# Residue replacements in an antibody Fv against a Phenylobacterium DUF2793 domain-containing protein

Target sequence: MAASTTVFATGSALGVKLGATATSTPAFAALTRFFGNDGHDYLYVKAHGTISSTGTCIIGAAGSASTDSGSAGWTANVPSGAVANQYFFVKRTTLA

Starting Fv: VH: DVQLQESGPGLVKPSQSLSLTCTVTGYSITSFAYWNWIRQFPGNELEWMGYINHRGIIYYNPSLKSRISITRDTSKNQFFLQLNPVTTEDTATYYCARDNEENTLLEYWGQGTLVTVSA VL: DIKMTQSPSLMSASPGEKVTMTCSASSSLAPKYWYQQKPRSSPKPWIYLTTNLVSGVPARFSGSGSGTSYSLTISSMEAEDAATYYCQQYYNNQYTFGAGTKLEIK

The site on the DUF2793 domain-containing protein comprised mainly the strands and loops of target K46–T50, I58–S69 and V83–Q86. Binder residues are marked heavy or light, and numbering is sequential along each chain. Nothing was assayed; all structures and effects on binding were computed.

## Round 1: heavy Y34H

Heavy Y34, in CDR-H1, lay against target H48 and S66. Its replacement with histidine produced essentially unaltered predicted binding, and the starting design remained the current lead. The smaller ring kept only the contact with target H48, suggesting that the one with S66 mattered little here.

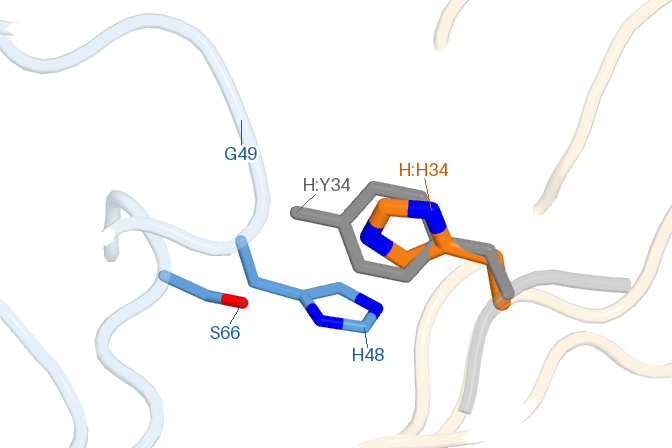
Heavy Y34H, with the old side chain in gray, the new in orange, and target H48, G49 and S66 in blue. Only one of the repeated predictions is pictured each time, with dashes for its possible hydrogen bonds; the text counts only contacts that most of the models share.

## Round 2: heavy F32R/N53Y

Heavy F32 (CDR-H1) rested on target H48, G60, S64 and S66, while heavy N53 (CDR-H2) grazed target T67. With F32R/N53Y, the binder was predicted to grip the target far worse. No reliable pose emerged, and the effects of the added charge and the added ring could not be separated.

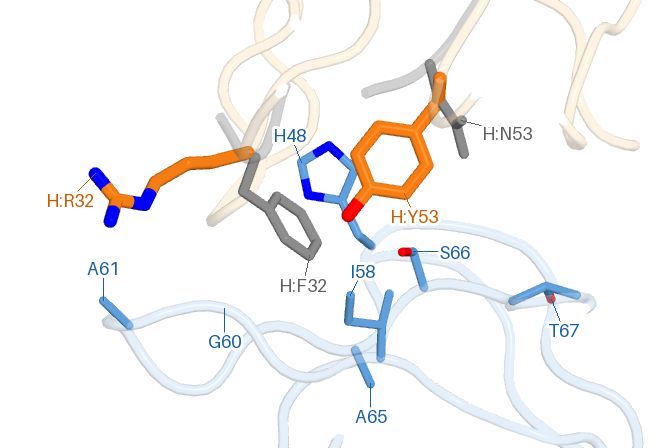
Heavy F32R/N53Y laid onto the earlier design's pose, near target H48, G60, S66 and T67.

## Round 3: heavy R55A

Heavy R55, in CDR-H2, leaned on target I58 and formed a salt bridge with D68. After R55A, the binder was expected to hold the target more tightly, and it became the current lead. Alanine scarcely reached target I58, but heavy F32 gained contact with target I59 and A65, and heavy H54 hydrogen-bonded to target S66. Removing the long side chain may have let its neighbors settle closer, outweighing the lost salt bridge.

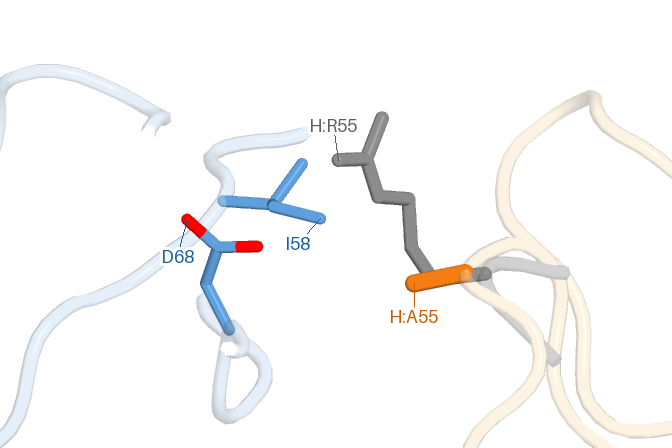
Heavy R55A with target I58 and D68.

## Round 4: light N92R

Light N92, in CDR-L3, only brushed target T50. The N92R variant was about level with the current lead in predicted binding and was not kept. Arginine was equally peripheral, and a new hydrogen bond from light N93 to target T50 brought no evident benefit.

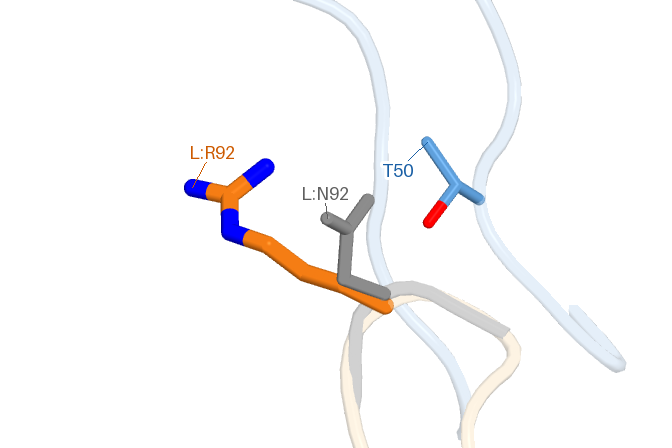
Light N92R beside target T50.

## Round 5: heavy E102D/light N93G

Heavy E102 (CDR-H3) made a backbone hydrogen bond to target K46 and touched A62, while light N93 (CDR-L3) bonded to the backbone of target T50. In silico, the E102D/N93G variant's affinity declined sharply relative to the current lead. It could not be placed with confidence. Glycine may have cost a hydrogen bond and loosened its loop, but the shorter acid could also have been responsible.

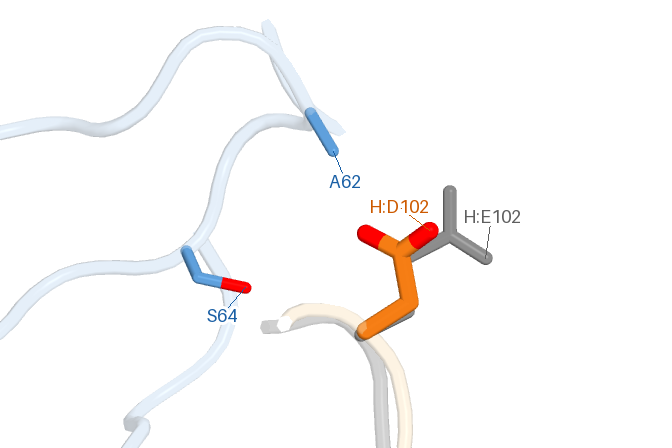
Heavy E102D with target A62 and S64.

## Round 6: heavy Y34K

Lysine replaced heavy Y34, whose ring contacted target H48 and S66. Y34K was predicted to be a wash, so tyrosine stayed. Lysine lay along target H48 and hydrogen-bonded to it. As with histidine, reaching that residue seemed sufficient.

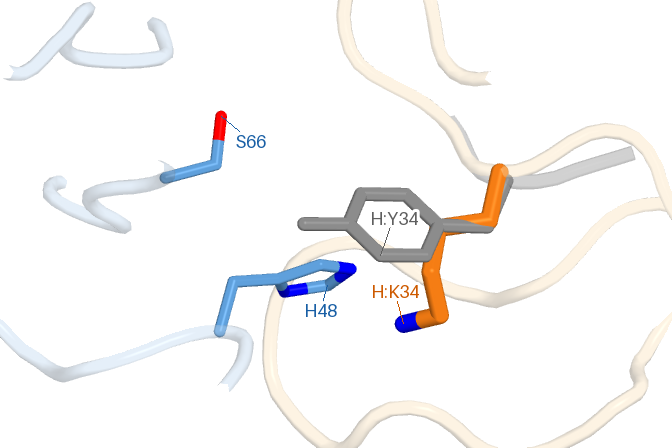
Heavy Y34K with target H48 and S66.

## Round 7: heavy F32K

Heavy F32 now covered target H48, I59, G60 and S64–S66. F32K produced much weaker predicted binding. No dependable pose was found, probably because a flexible, charged chain substituted poorly for a flat ring on this largely uncharged patch.

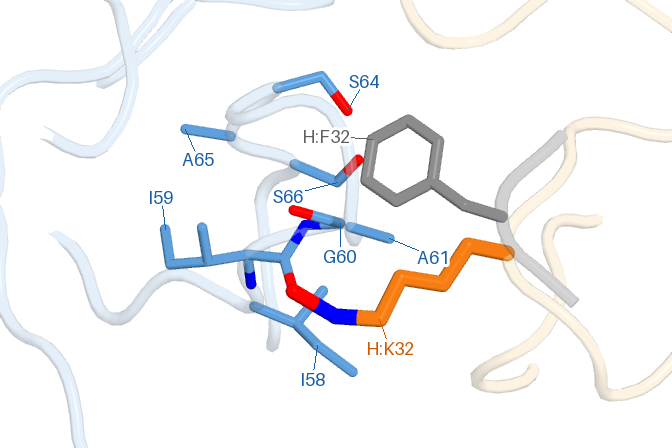
Heavy F32K with target I58–A61 and S64–S66.

## Round 8: heavy D99T/light Y90W

Heavy D99 (CDR-H3) touched and hydrogen-bonded to target H48. Light Y90 (CDR-L3) bonded to that residue's backbone and rested on target G49 and A84. With D99T/Y90W, the modelled grip was far worse, and the pose was uncertain. Either replacement could have disrupted the hydrogen bonds around target H48, one by removing a carboxylate and the other a hydroxyl.

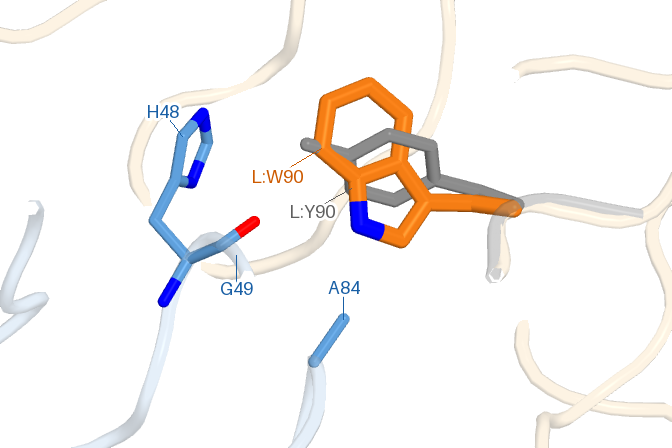
Light Y90W with target H48, G49 and A84.

## Round 9: heavy F32E

Glutamate replaced heavy F32, the ring spanning target H48 and the strands around G60 and S64. After F32E, the binder was expected to hold on far more loosely than the current lead. It had no convincing pose. Since both charges fared badly, the likely causes were the lost ring and the cost of burying a charge.

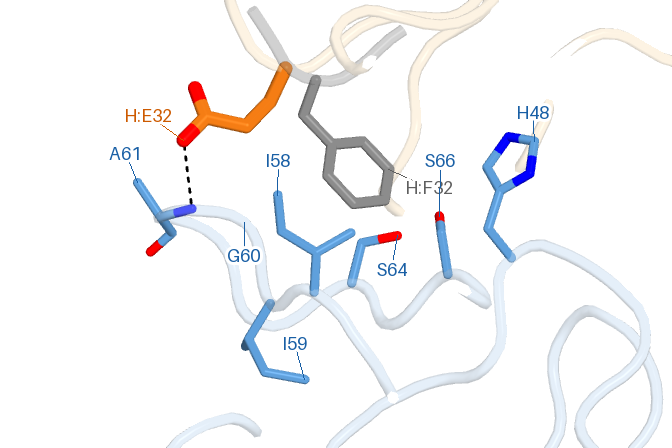
Heavy F32E with target H48, I59, G60, S64 and S66.

## Round 10: light L49Y

Light L49, in CDR-L2, made only glancing contact with target N85. The L49Y variant was computed to bind about as well as the current lead and was set aside. Tyrosine pressed against target K46 and N85 and hydrogen-bonded to both. Those bonds may merely have repaid the cost of displacing water.

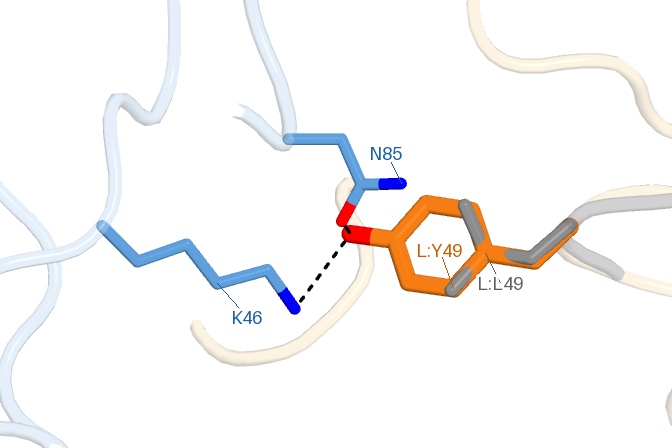
Light L49Y with target K46 and N85.

## Round 11: heavy F32S

Serine replaced heavy F32 over target H48, I59, G60 and S64–S66. In silico, affinity declined relative to the current lead. Serine just skimmed target G60 and A61. Heavy E101 gained a hydrogen bond to target S64 but lost backbone-mediated bonds with H48, A62 and S64, suggesting that the ring also helped seat CDR-H3.

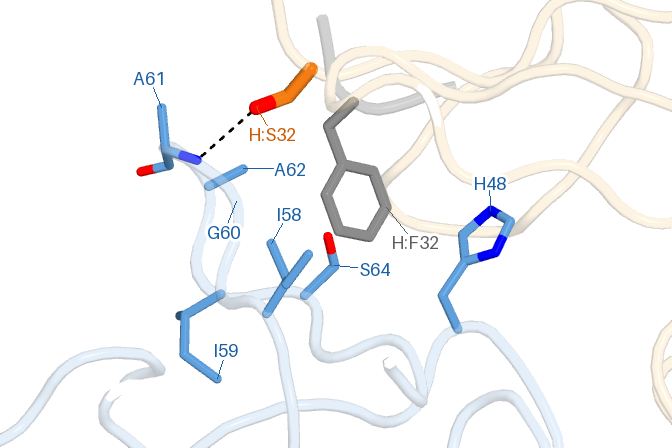
Heavy F32S with target H48, G60, A61, A62 and S64.

## Round 12: heavy E101K/light N92P

Heavy E101 (CDR-H3) lay against target G60, A62 and S64, with backbone-mediated hydrogen bonds to H48, A62 and S64. Light N92 hardly met target T50. E101K/N92P was predicted to be a major setback, and it gave no trustworthy pose. Charge reversal may have broken the heavy-chain bonds, or proline may have distorted CDR-L3.

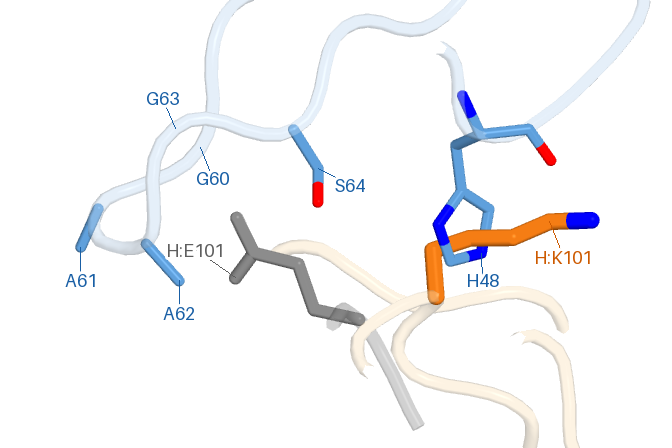
Heavy E101K laid onto the earlier design's pose, near target H48 and G60–S64.

## Round 13: heavy Y59R/T104Q

Heavy Y59 (CDR-H2) had no lasting target contact, and heavy T104 (CDR-H3) touched target H48. Y59R/T104Q produced tighter predicted binding, and both replacements entered the current lead. Glutamine kept the contact and added hydrogen bonds to target N85 and the H48 backbone, while arginine stayed off the target. Heavy E101 gained a bond to target S64, and heavy F32 lost contact with target I59. Glutamine's longer reach offered a plausible explanation, although neither replacement was tested alone.

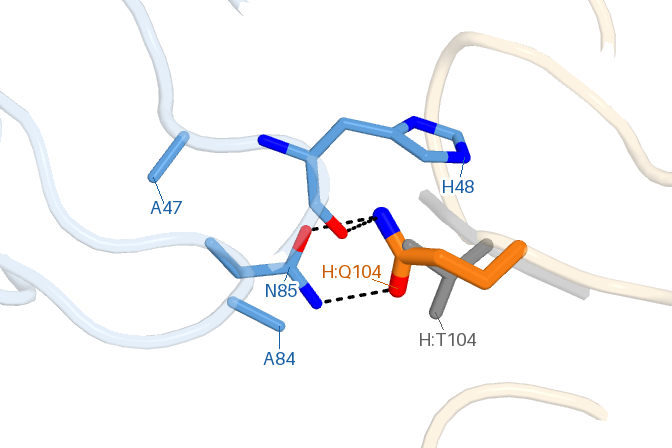
Heavy T104Q with target A47, H48, A84 and N85.

## Round 14: heavy F32Y

Heavy F32 sat on target H48, G60, S64 and S66. With F32Y, the binder was predicted to grip the target worse. Tyrosine kept those contacts, but hydrogen bonds from heavy E101 to target S64 and from heavy Q104 to the target H48 backbone disappeared. Accommodating the hydroxyl may have shifted CDR-H3.

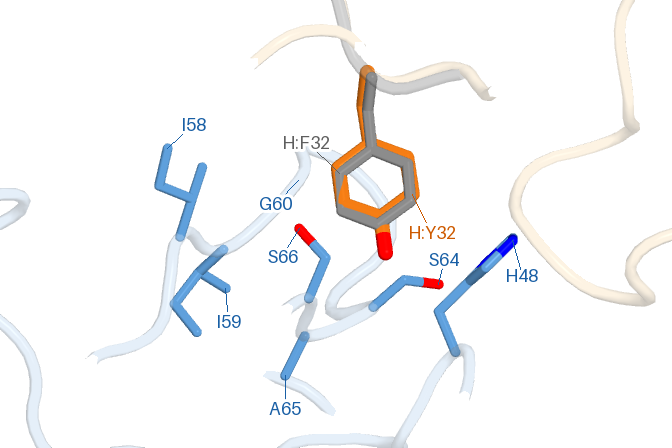
Heavy F32Y with target H48, G60, S64 and S66.

## Round 15: light P31R

Light P31, in CDR-L1, rested on target A84. After P31R, the modelled binder held on far more loosely than the current lead. Arginine lay against target N85 instead, and heavy E101 and Q104 lost backbone-mediated bonds with target H48. The large side chain may have crowded CDR-H3, or the loop may have needed proline's rigidity.

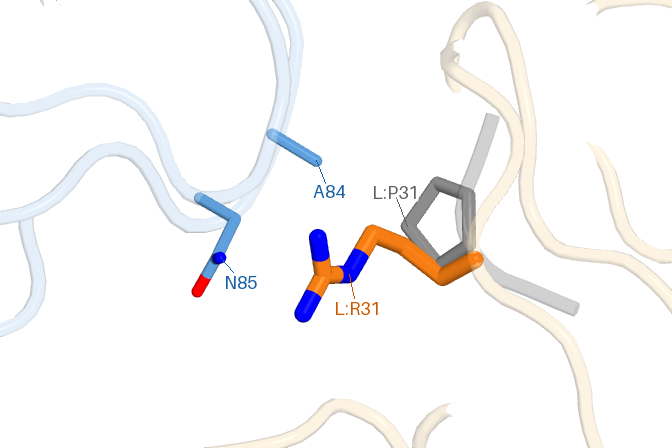
Light P31R with target A84 and N85.

## Round 16: heavy H54P

Heavy H54, in CDR-H2, contacted target I58 and hydrogen-bonded to S66. The H54P variant was a stronger predicted binder and became the current lead. Proline made no persistent contact itself, but heavy F32 now reached target I58 and I59, and heavy Y34 bonded to target S66. Proline perhaps stiffened its loop or made room for CDR-H1.

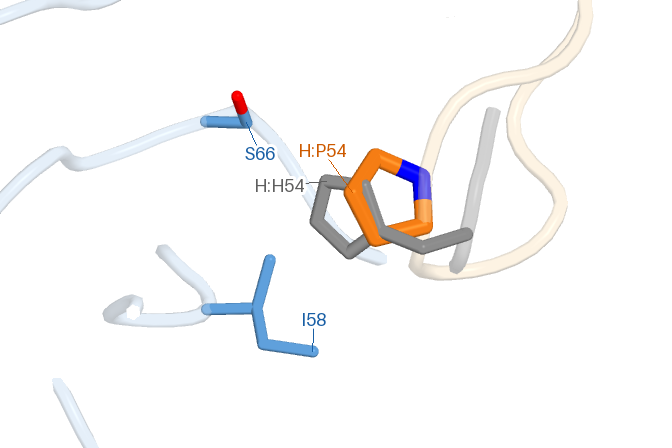
Heavy H54P with target I58 and S66.

## Round 17: heavy R59K/D99Y

Heavy R59 lacked a stable target contact, whereas heavy D99 hydrogen-bonded to target H48. In silico, the R59K/D99Y variant's affinity fell steeply, and no pose was well supported. Exchanging a small hydrogen-bonding acid for a bulky ring seemed the likelier cause, consistent with round 8, though heavy D99 was never replaced alone.

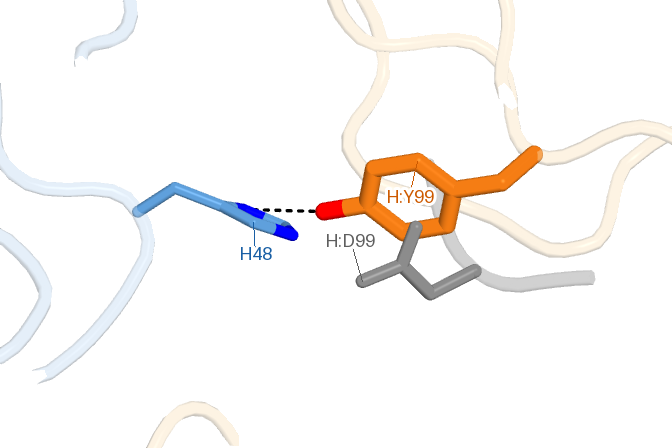
Heavy D99Y beside target H48.

## Round 18: heavy Q104T/light Q94L

Heavy Q104 lay on target H48 and bonded to its backbone and to target N85, while light Q94 (CDR-L3) had no regular target partner. Q104T/Q94L was predicted to be a setback and was not kept. Threonine retained the contact but lost the hydrogen bonds, and leucine did not engage the target. This supported a role for heavy Q104 without excluding an effect of the light-chain replacement.

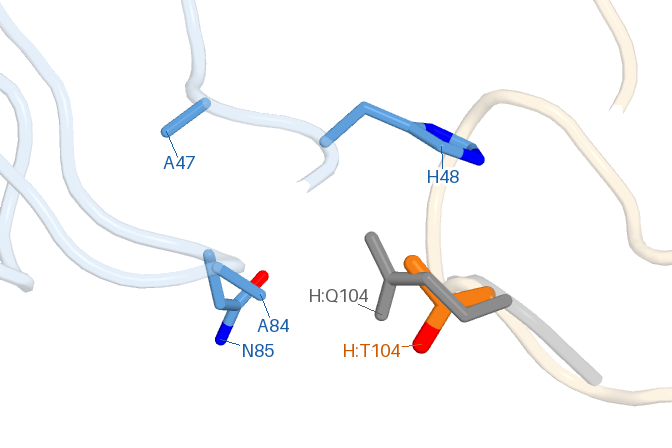
Heavy Q104T with target A47, H48, A84 and N85.

## The resulting design

Best Fv: VH: DVQLQESGPGLVKPSQSLSLTCTVTGYSITSFAYWNWIRQFPGNELEWMGYINPAGIIRYNPSLKSRISITRDTSKNQFFLQLNPVTTEDTATYYCARDNEENQLLEYWGQGTLVTVSA VL: DIKMTQSPSLMSASPGEKVTMTCSASSSLAPKYWYQQKPRSSPKPWIYLTTNLVSGVPARFSGSGSGTSYSLTISSMEAEDAATYYCQQYYNNQYTFGAGTKLEIK

This design carried heavy H54P/R55A/Y59R/T104Q and an unchanged light chain. Its predicted binding was far better than that of the starting Fv, although the interface was modelled with only moderate confidence.

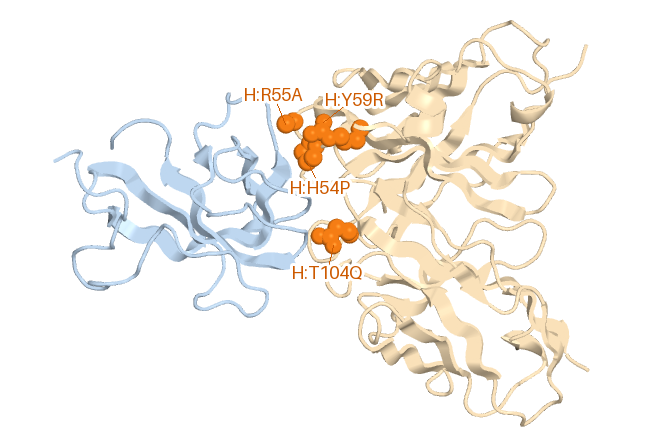
The whole final complex, with the target in pale blue, the binder in pale orange and side chains that differ from the start as orange spheres.

## What this target wants from a binder

The predictions favored phenylalanine at heavy 32, spread over target H48, I58–G60 and S64–S66. Charged residues there were the most damaging, and serine and tyrosine also fell short. Nearby, they favored compact proline and alanine at heavy 54 and 55, even at the expense of direct polar contacts.

Around target H48, they favored hydrogen-bonding partners: heavy D99, E101 and Q104. Heavy E102 and light Y90 and N93 also seemed worth preserving, though the evidence for all of these came from paired replacements. Light 31 was better as proline than as a long, charged arginine. Heavy 34 tolerated other residues that reached target H48, while added hydrogen bonds after replacements at light 49 and 92 brought no predicted gain.